# Minibinder design against ribonuclease VapC

The target is ribonuclease VapC from Bacillota.

Target sequence: MIKYMLDTNIIAYAINKSSPEVISNLLKHNPEEICISAITMAELEYGIMHSSKPERNRAALMMFLAEISVVSFDSNAAYDYGVIRQDLQNKGQLIGANDMLIAAQARSLGVTLVTHNVREISRVENLKYEDWCE

Starting binder sequence: MNFSNLSPDEFVELVKELAKNKDDFELTIEEENGKIEIDVNSSEEQLRVIRFFLRIAAAAAYIGNPEASPDFLEDFQKRFKIRKIQ

In silico complex, binder last:
Amino acid sequence: MIKYMLDTNIIAYAINKSSPEVISNLLKHNPEEICISAITMAELEYGIMHSSKPERNRAALMMFLAEISVVSFDSNAAYDYGVIRQDLQNKGQLIGANDMLIAAQARSLGVTLVTHNVREISRVENLKYEDWCE
Amino acid sequence: MNFSNLSPDEFVELVKELAKNKDDFELTIEEENGKIEIDVNSSEEQLRVIRFFLRIAAAAAYIGNPEASPDFLEDFQKRFKIRKIQ
Repeated sequence: MIKYMLDTNIIAYAINKSSPEVISNLLKHNPEEICISAITMAELEYGIMHSSKPERNRAALMMFLAEISVVSFDSNAAYDYGVIRQDLQNKGQLIGANDMLIAAQARSLGVTLVTHNVREISRVENLKYEDWCE
Repeated sequence: MNFSNLSPDEFVELVKELAKNKDDFELTIEEENGKIEIDVNSSEEQLRVIRFFLRIAAAAAYIGNPEASPDFLEDFQKRFKIRKIQ
């Protein structure tokens, strides 16, 4: 059963920065419990194509992703997105567009969003989150 | 920031740390001819965690070694032979 959704920066901390804290937290969990959003996958694909060595960066990413799931954005996530976006707009506290989509998906699935951007993610009501960089 | 810190030795140390928390997690780690053999008497869940870490370590080491070819990923993983005993 999926329990954790990793954001884009957590993957960068694990692979590009060899963060001991992130890697230690990943190893506390069965990889079958870990996923990323298709939105995160889209961000990673752009990062690959924008990089100086796309084939090299894709090989590293595919190695990491081989054990975890990529989850599609569906109508349940879309409902939560509408609720989240309106709530944040009313508060004058909008966050990044992709971050709202990812947060909505994590909330709709009832999973914990793993992020270092706690300051902004904490603005989203009824969302479980953890910072694995600490 | 140093990807060389995610070395085979660091991988071995984290596998040992995982083993400390389980009474039924028995492992043997030997280095011979540039290979590190990891024999575990453990659950399939724990083997999946170790394999996941090997993939993370390979990816991180590869990125940290700009001169490496794609063969590096396979070669790095071949340095570790993870087997379930029994």

All structures and binding effects described here are computed, not measured.

## Trial 1: Y62W

Variant Y62W has lower predicted affinity than the starting design. Binder Y62, in helix 2, lies against target R56 and hydrogen-bonds to it through its own backbone. Tryptophan keeps both interactions, adds a hydrogen bond to the R56 backbone and reaches target A60. These contacts do not explain the decline, and the starting design remains the incumbent.

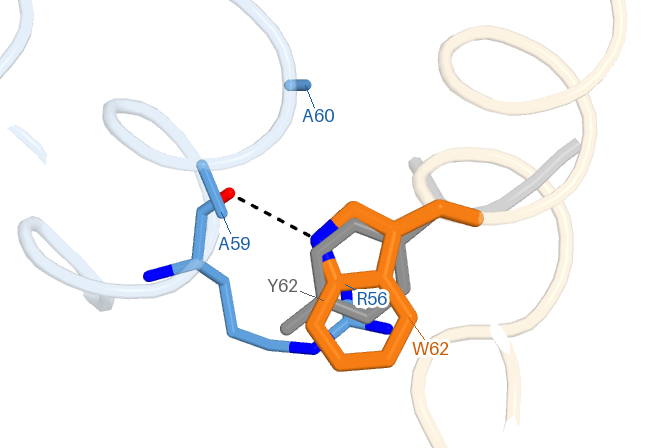
Y62W beside target R56, A59 and A60, with the old side chain gray, the new one orange and the target's residues blue. Here and below, any dashes link polar atoms that lie close in one sampled model; a bond that most other predictions lack is treated as absent in the text.

## Trial 2: M1Q+L6G+F52L

Introduced together, M1Q+L6G+F52L are a major setback for predicted binding, and the complex can no longer be modelled reliably. Binder M1 and L6 lie in the N-terminal loop with no lasting target contact, whereas F52 in helix 2 rests against target L26, P31, F64, E67 and I68. Leucine may be too small for that largely hydrophobic patch, though a glycine at position 6 could also loosen the binder. The effects cannot be separated, and all three mutations are dropped.

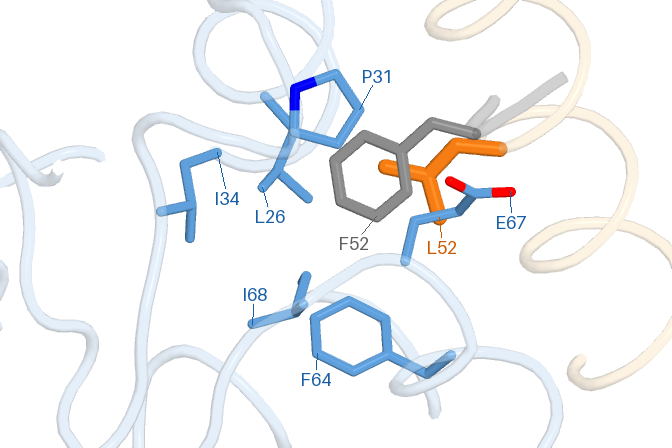
F52L with target L26, P31, I34, F64, E67 and I68.

## Trial 3: I63Q

Calculations indicate that I63Q favors complex formation. Binder I63, at the end of helix 2, makes only nonpolar contacts, with target I15 and A60. Glutamine preserves these while hydrogen-bonding to target N16, R56 and N57. Binder Y62 and P66 also gain hydrogen bonds with target R56, although binder A59 loses touch with target A60. The site seems to suit a side chain with a nonpolar stem and a polar tip. This variant becomes the incumbent.

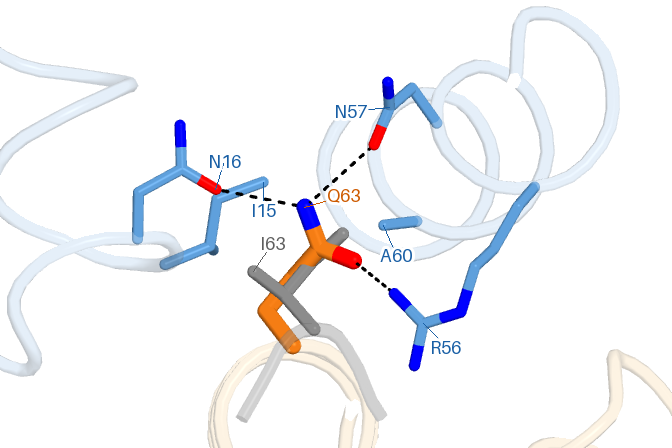
I63Q among target I15, N16, R56, N57 and A60.

## Trial 4: R48Y+R55W+A60M

For R48Y+R55W+A60M, the computed verdict is a severely impaired binder, with no dependable placement on the target. All three positions are in helix 2. In the incumbent, R48 forms a salt bridge with target E32, R55 forms one with target E67, and A60 just grazes target A14, I15 and S18. The mutations remove two positive charges and bring in bulky groups that may crowd the helix off its site. No single one can be blamed, and none is kept.

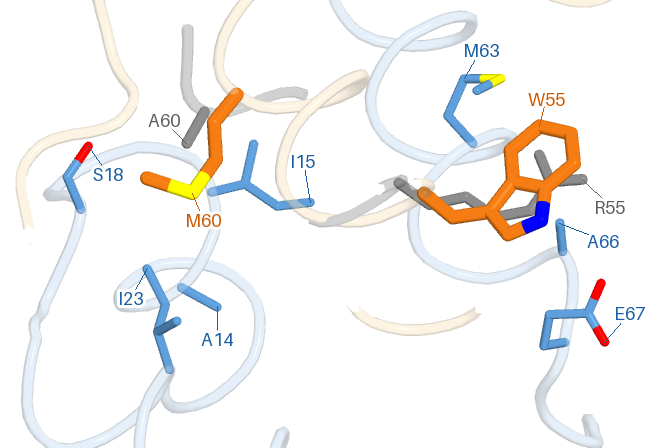
R55W and A60M with target A14, I15, S18, I23, M63, A66 and E67.

## Trial 5: V49R+A59V

Bearing V49R+A59V, the binder is predicted to hold the target more strongly. In helix 2, V49 touches only target L27; arginine hydrogen-bonds to the backbone of that residue and extends along target H29 and N30. At binder position 59, valine meets target I15 and M63 as alanine does, perhaps filling the space more fully.

Elsewhere, binder F3 reaches target P20 and binder E45 gains a backbone hydrogen bond to target N30. Binder Q63 trades its contacts with target N57 and A60 for a hydrogen bond to the target I15 backbone, and binder F52 loses target F64. Either mutation could account for the gain, and both enter the incumbent.

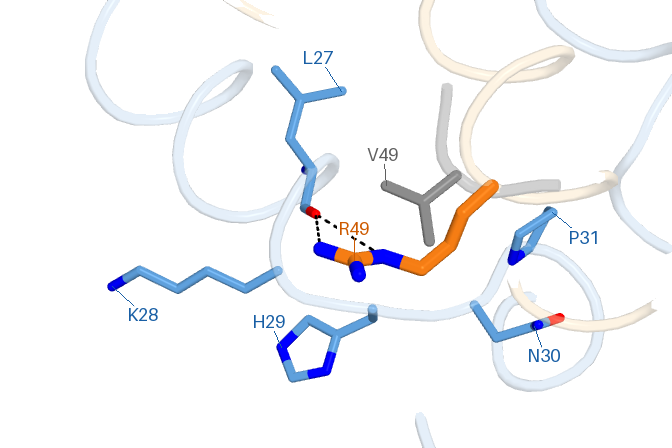
V49R alongside target L27, K28, H29, N30 and P31.

## Trial 6: L18Y

If the binder acquires L18Y, the complex is expected to be about as stable as before. L18 in helix 1 only brushes target L27, and tyrosine makes no persistent target contact. Binder F3 also leaves target P20. Position 18 appears peripheral to the interface, and the incumbent keeps its leucine.

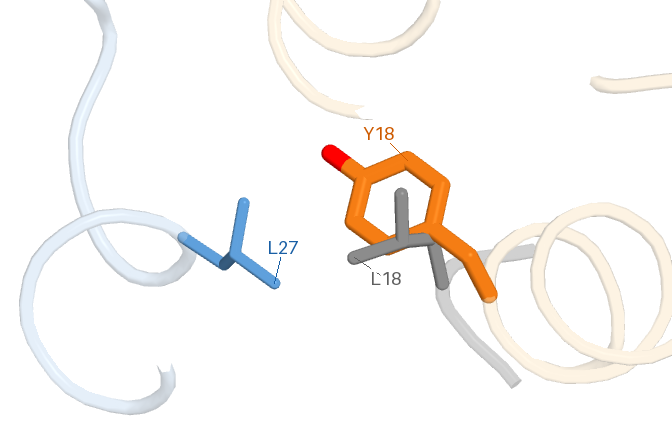
L18Y near target L27.

## Trial 7: L73A

Variant L73A has much lower predicted affinity than the incumbent. Binder L73, in helix 3, covers target A59 and M63, while alanine reaches only M63. Helix 2 contacts shift too: binder V59 loses target I15, binder R55 no longer lies against target E67, and binder E45 loses its hydrogen bond to target N30. New contacts from binder Y62 and Q63 evidently do not compensate. Leucine probably both buries a hydrophobic patch and helps seat the neighboring helix, and it is retained.

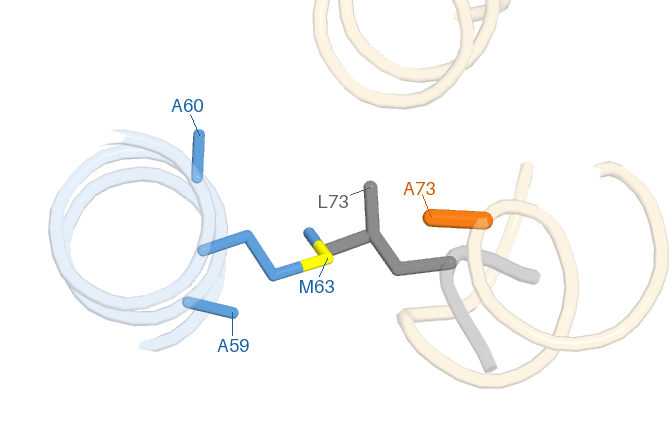
L73A facing target A59, A60 and M63.

## Trial 8: Q63N+N65Q

Introduced into the incumbent, Q63N+N65Q is roughly neutral for predicted binding. The shorter asparagine at 63 keeps the hydrogen bond to the target I15 backbone and finds target S18, but gives up target N16 and R56 and the nonpolar contact with I15. In the following binder loop, position 65 bonds to target R56 through its backbone, which glutamine does equally well. An amide of either length seems workable at 63, at least in this pairing. The incumbent stands.

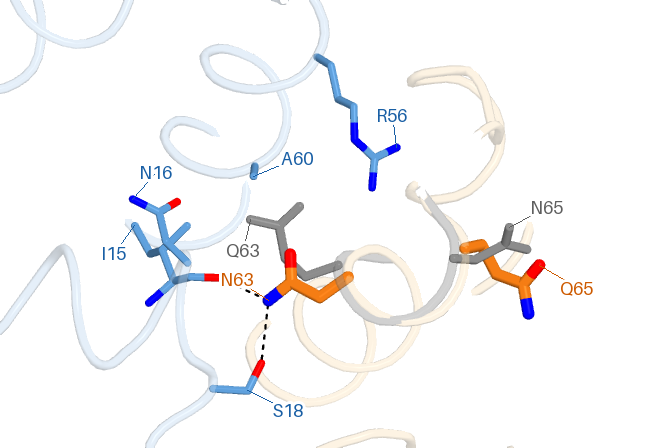
Q63N and N65Q with target I15, N16, S18, R56 and A60.

## Trial 9: R55M+I56V+Y62I

Calculations indicate that R55M+I56V+Y62I strongly disfavors complex formation, leaving no trustworthy bound structure. In the incumbent's helix 2, R55 pairs with target E67, I56 sits against target I23, L26 and F64, and Y62 lies on target R56 and A60. The mutations remove a charge, shorten a buried side chain and replace a ring with a β-branched group. Thinner hydrophobic packing is a plausible cause, but the individual effects are unresolved. The set is discarded.

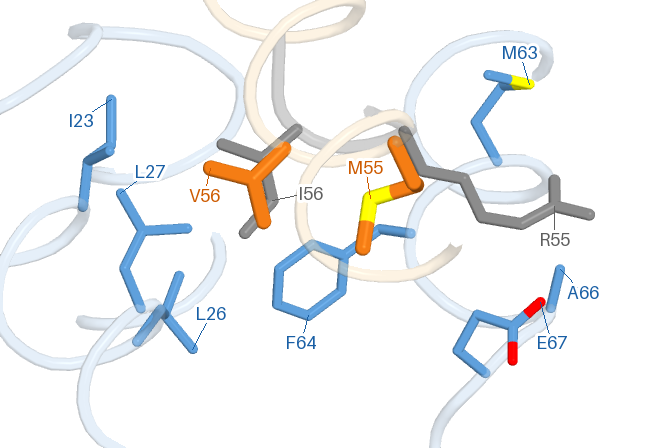
I56V and R55M with target I23, L26, L27, M63, F64, A66 and E67.

## Trial 10: K16R+L18Y+E45R

The computed verdict on K16R+L18Y+E45R is an essentially equivalent binder. Neither new side chain in helix 1 makes a lasting target contact. In helix 2, E45 contacts target N30 but sits near the like charge of target E33; arginine leaves N30 and forms salt bridges with target E32 and E33. Binder R48 meanwhile loses its own bridge to E32 and moves against target E67, and binder R49 gains target K28. The exchanges may cancel out, and none of the mutations is carried forward.

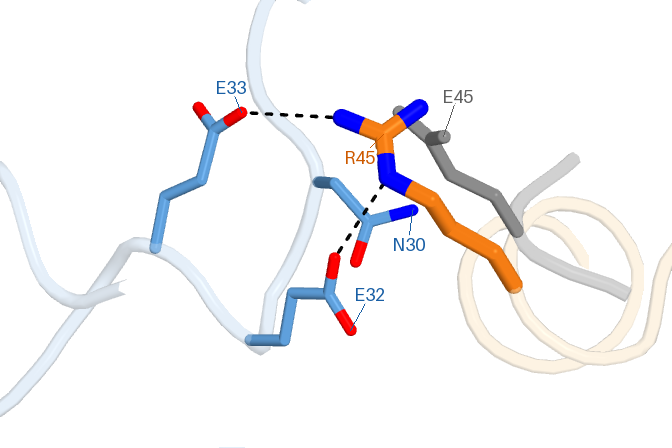
E45R with target N30, E32 and E33.

## Trial 11: E45R

Bearing E45R alone, the binder is predicted to bind with about the same strength. Arginine stays against target N30, though without the backbone hydrogen bond, and replaces the repulsion from target E33 with a salt bridge to target E32. Ion pairs at an interface edge often add little because water competes for both charges, which may be the case here. The incumbent is unchanged.

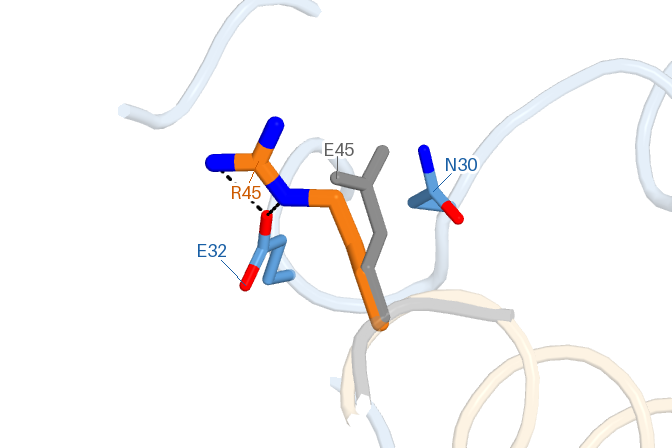
E45R next to target N30 and E32.

## Trial 12: I56L

With I56L, the modelled complex is about as stable as the incumbent's. Leucine keeps the contacts with target L26 and F64 and exchanges target I23 for L27. This hydrophobic patch appears to accept either isomer, as they offer similar nonpolar bulk. Isoleucine stays in the incumbent.

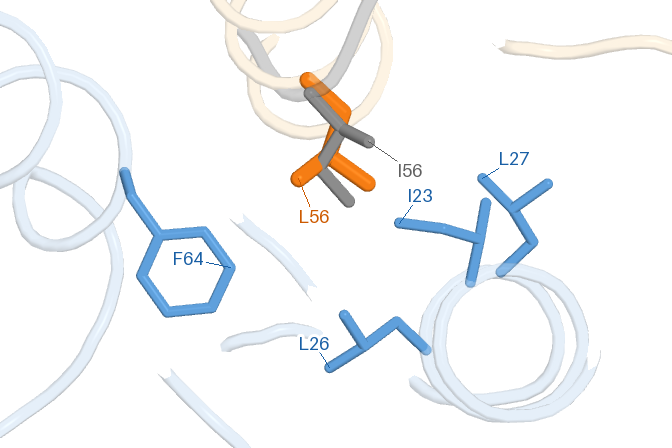
I56L against target I23, L26, L27 and F64.

## Trial 13: F53S

Variant F53S roughly matches the incumbent in predicted affinity. Binder F53, in helix 2, leans on target L27, which serine scarcely reaches. Binder L14 from helix 1 now meets L27, possibly making up for the missing ring, while binder E45 loses its hydrogen bond to target N30. An aromatic side chain seems dispensable at 53, but with no gain the mutation is not adopted.

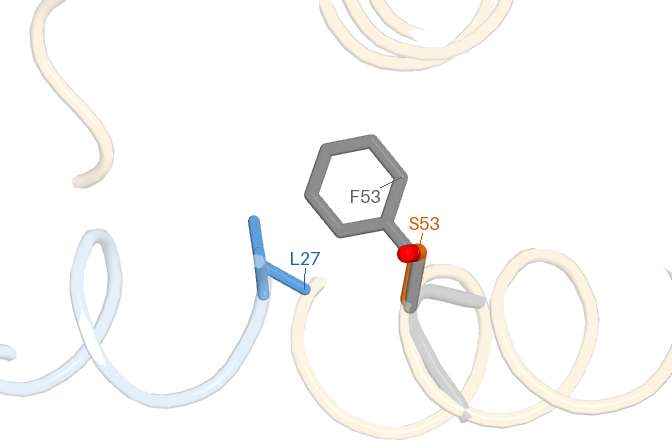
F53S opposite target L27.

## Trial 14: R55A

Introduced into the incumbent, R55A makes little difference to predicted binding. Binder R55 spans target M63, A66 and E67 and forms a salt bridge with the last; alanine touches only M63. Binder R48 shifts toward target E67, giving up its bridge to target E32. Loss of the charge at 55 is therefore unlikely, by itself, to explain trials 4 and 9. The incumbent keeps R55.

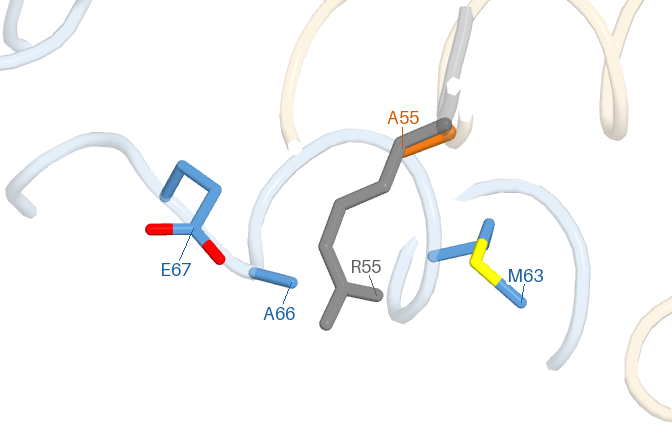
R55A with target M63, A66 and E67.

## Trial 15: A68L+Q77M

Calculations indicate that A68L+Q77M is about neutral toward complex formation. Binder position 68, in the loop before helix 3, hydrogen-bonds to target R56 through its backbone, and leucine adds no contact. In helix 3, methionine at 77 rests on target M63 just as glutamine does. Binder F3 loses target P20 and I23, while binder R48 and R49 gain target E67 and P31, respectively. Neither mutation is taken up.

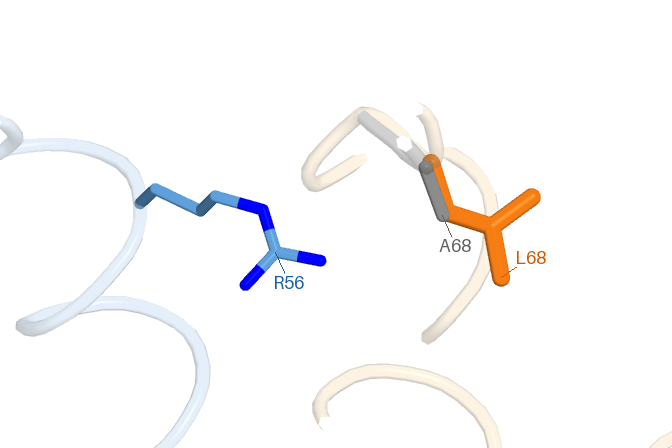
A68L near target R56.

## Trial 16: R48D

For R48D, the computed verdict is a binder on a par with the incumbent. Aspartate replaces the salt bridge to target E32 with a nearby like charge, and binder F52 loses contact with target E67. The contacts alone would suggest a penalty, so this edge ion pair probably contributes little. R48 is retained.

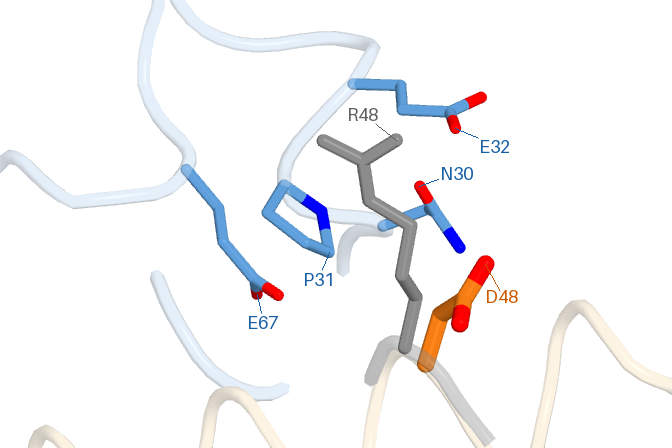
R48D with target N30, P31, E32 and E67.

## Trial 17: F53L+R55Q+Y62F

Bearing F53L+R55Q+Y62F, the binder has much the same predicted binding strength. Leucine at 53 still meets target L27. Glutamine at 55 keeps only target M63, and binder R51 takes over the salt bridge to target E67. Phenylalanine at 62 stays against target R56 and A60 and keeps the hydrogen bond from its own backbone, losing the one to the R56 backbone. The tyrosine hydroxyl thus appears unnecessary in this combination. The incumbent stands.

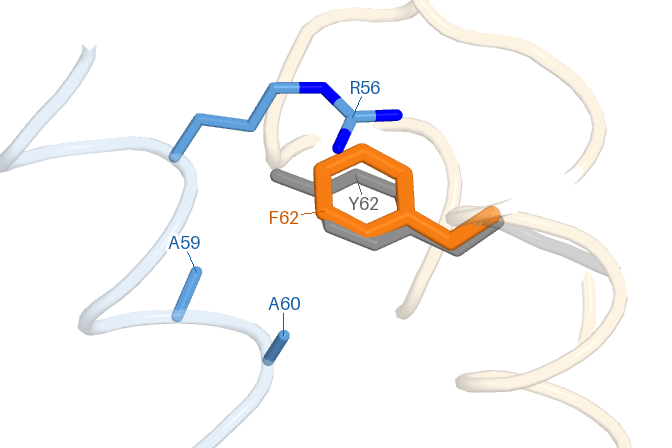
Y62F beside target R56, A59 and A60.

## Trial 18: E45R+I56L+Q77M

If the binder acquires E45R+I56L+Q77M, the complex is expected to be more stable. R45 forms salt bridges with target E32 and E33 while preserving the backbone hydrogen bond to target N30. L56 sits on target L26 and F64, leaving I23, and M77 keeps the contact with target M63. Binder L6 and L14 close in on target L27, binder F3 leaves target P20 and I23, and binder R48 again gives up its E32 bridge and meets target E67.

E45R and I56L are each neutral alone, as is Q77M alongside A68L, so the gain may come from small effects adding up. All three enter the incumbent.

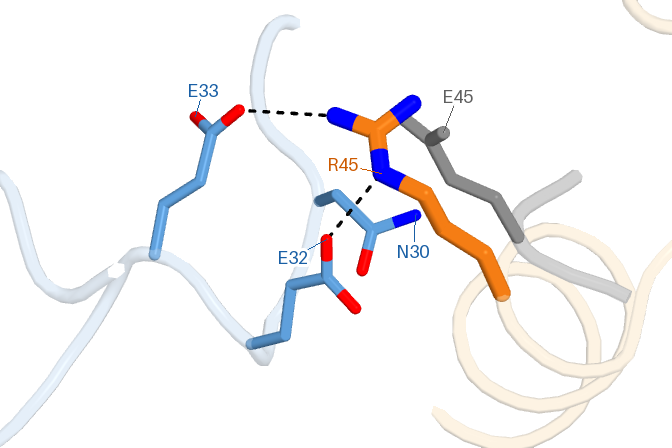
E45R with target N30, E32 and E33.

## The best design

The trial 18 design, E45R+V49R+I56L+A59V+I63Q+Q77M relative to the start, is the best overall. Its predicted binding is far better than the starting design's, and its interface is modelled with confidence.

Final binder sequence: MNFSNLSPDEFVELVKELAKNKDDFELTIEEENGKIEIDVNSSERQLRRIRFFLRLAAVAAYQGNPEASPDFLEDFMKRFKIRKIQ

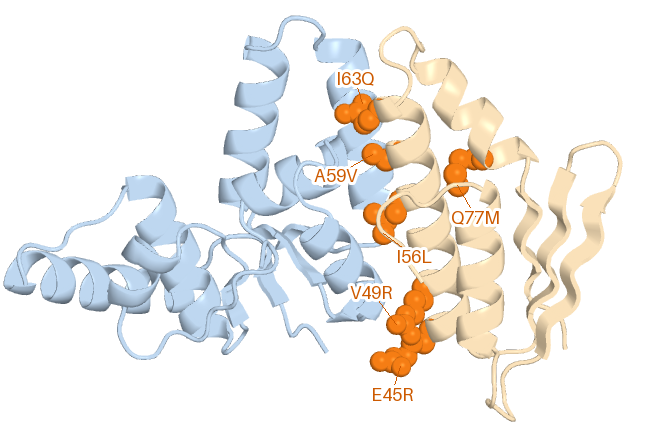
The whole final complex, with the target pale blue, the binder pale orange and the side chains that differ from the start as orange spheres.

## What this target wants

The predictions favor a hydrophobic core built on binder helix 2 and supported by helix 3. The clearest requirement is at binder position 73, where leucine covers target A59 and M63 and alanine is very costly. The best design also places F52 on target L26, P31 and I68, L56 on target L26 and F64, and V59 on target I15 and M63. Isoleucine serves about as well at 56, and methionine or glutamine fits at 77.

Around this core, the predictions favor hydrogen bonding. Binder position 63 prefers an amide to isoleucine, facing target I15 and N16. Position 62 takes tyrosine or phenylalanine against target R56, which also bonds to the backbone of the following binder loop. Arginine at 49, tested only with A59V, reaches the target backbone at L27 and K28. Arginines complement target E32, E33 and E67, but individual salt bridges matter little: the charge at binder 48 or 55 can be lost, and R45 improves predicted binding only in combination.

The predictions argue against alanine at binder 73 and tryptophan at 62. They also disfavor the combinations that shrink 52 or 56 or add bulk at 55 and 60, though those mutations are never tested alone. Changes at binder 16, 18, 53, 65 and 68 offer no predicted gain.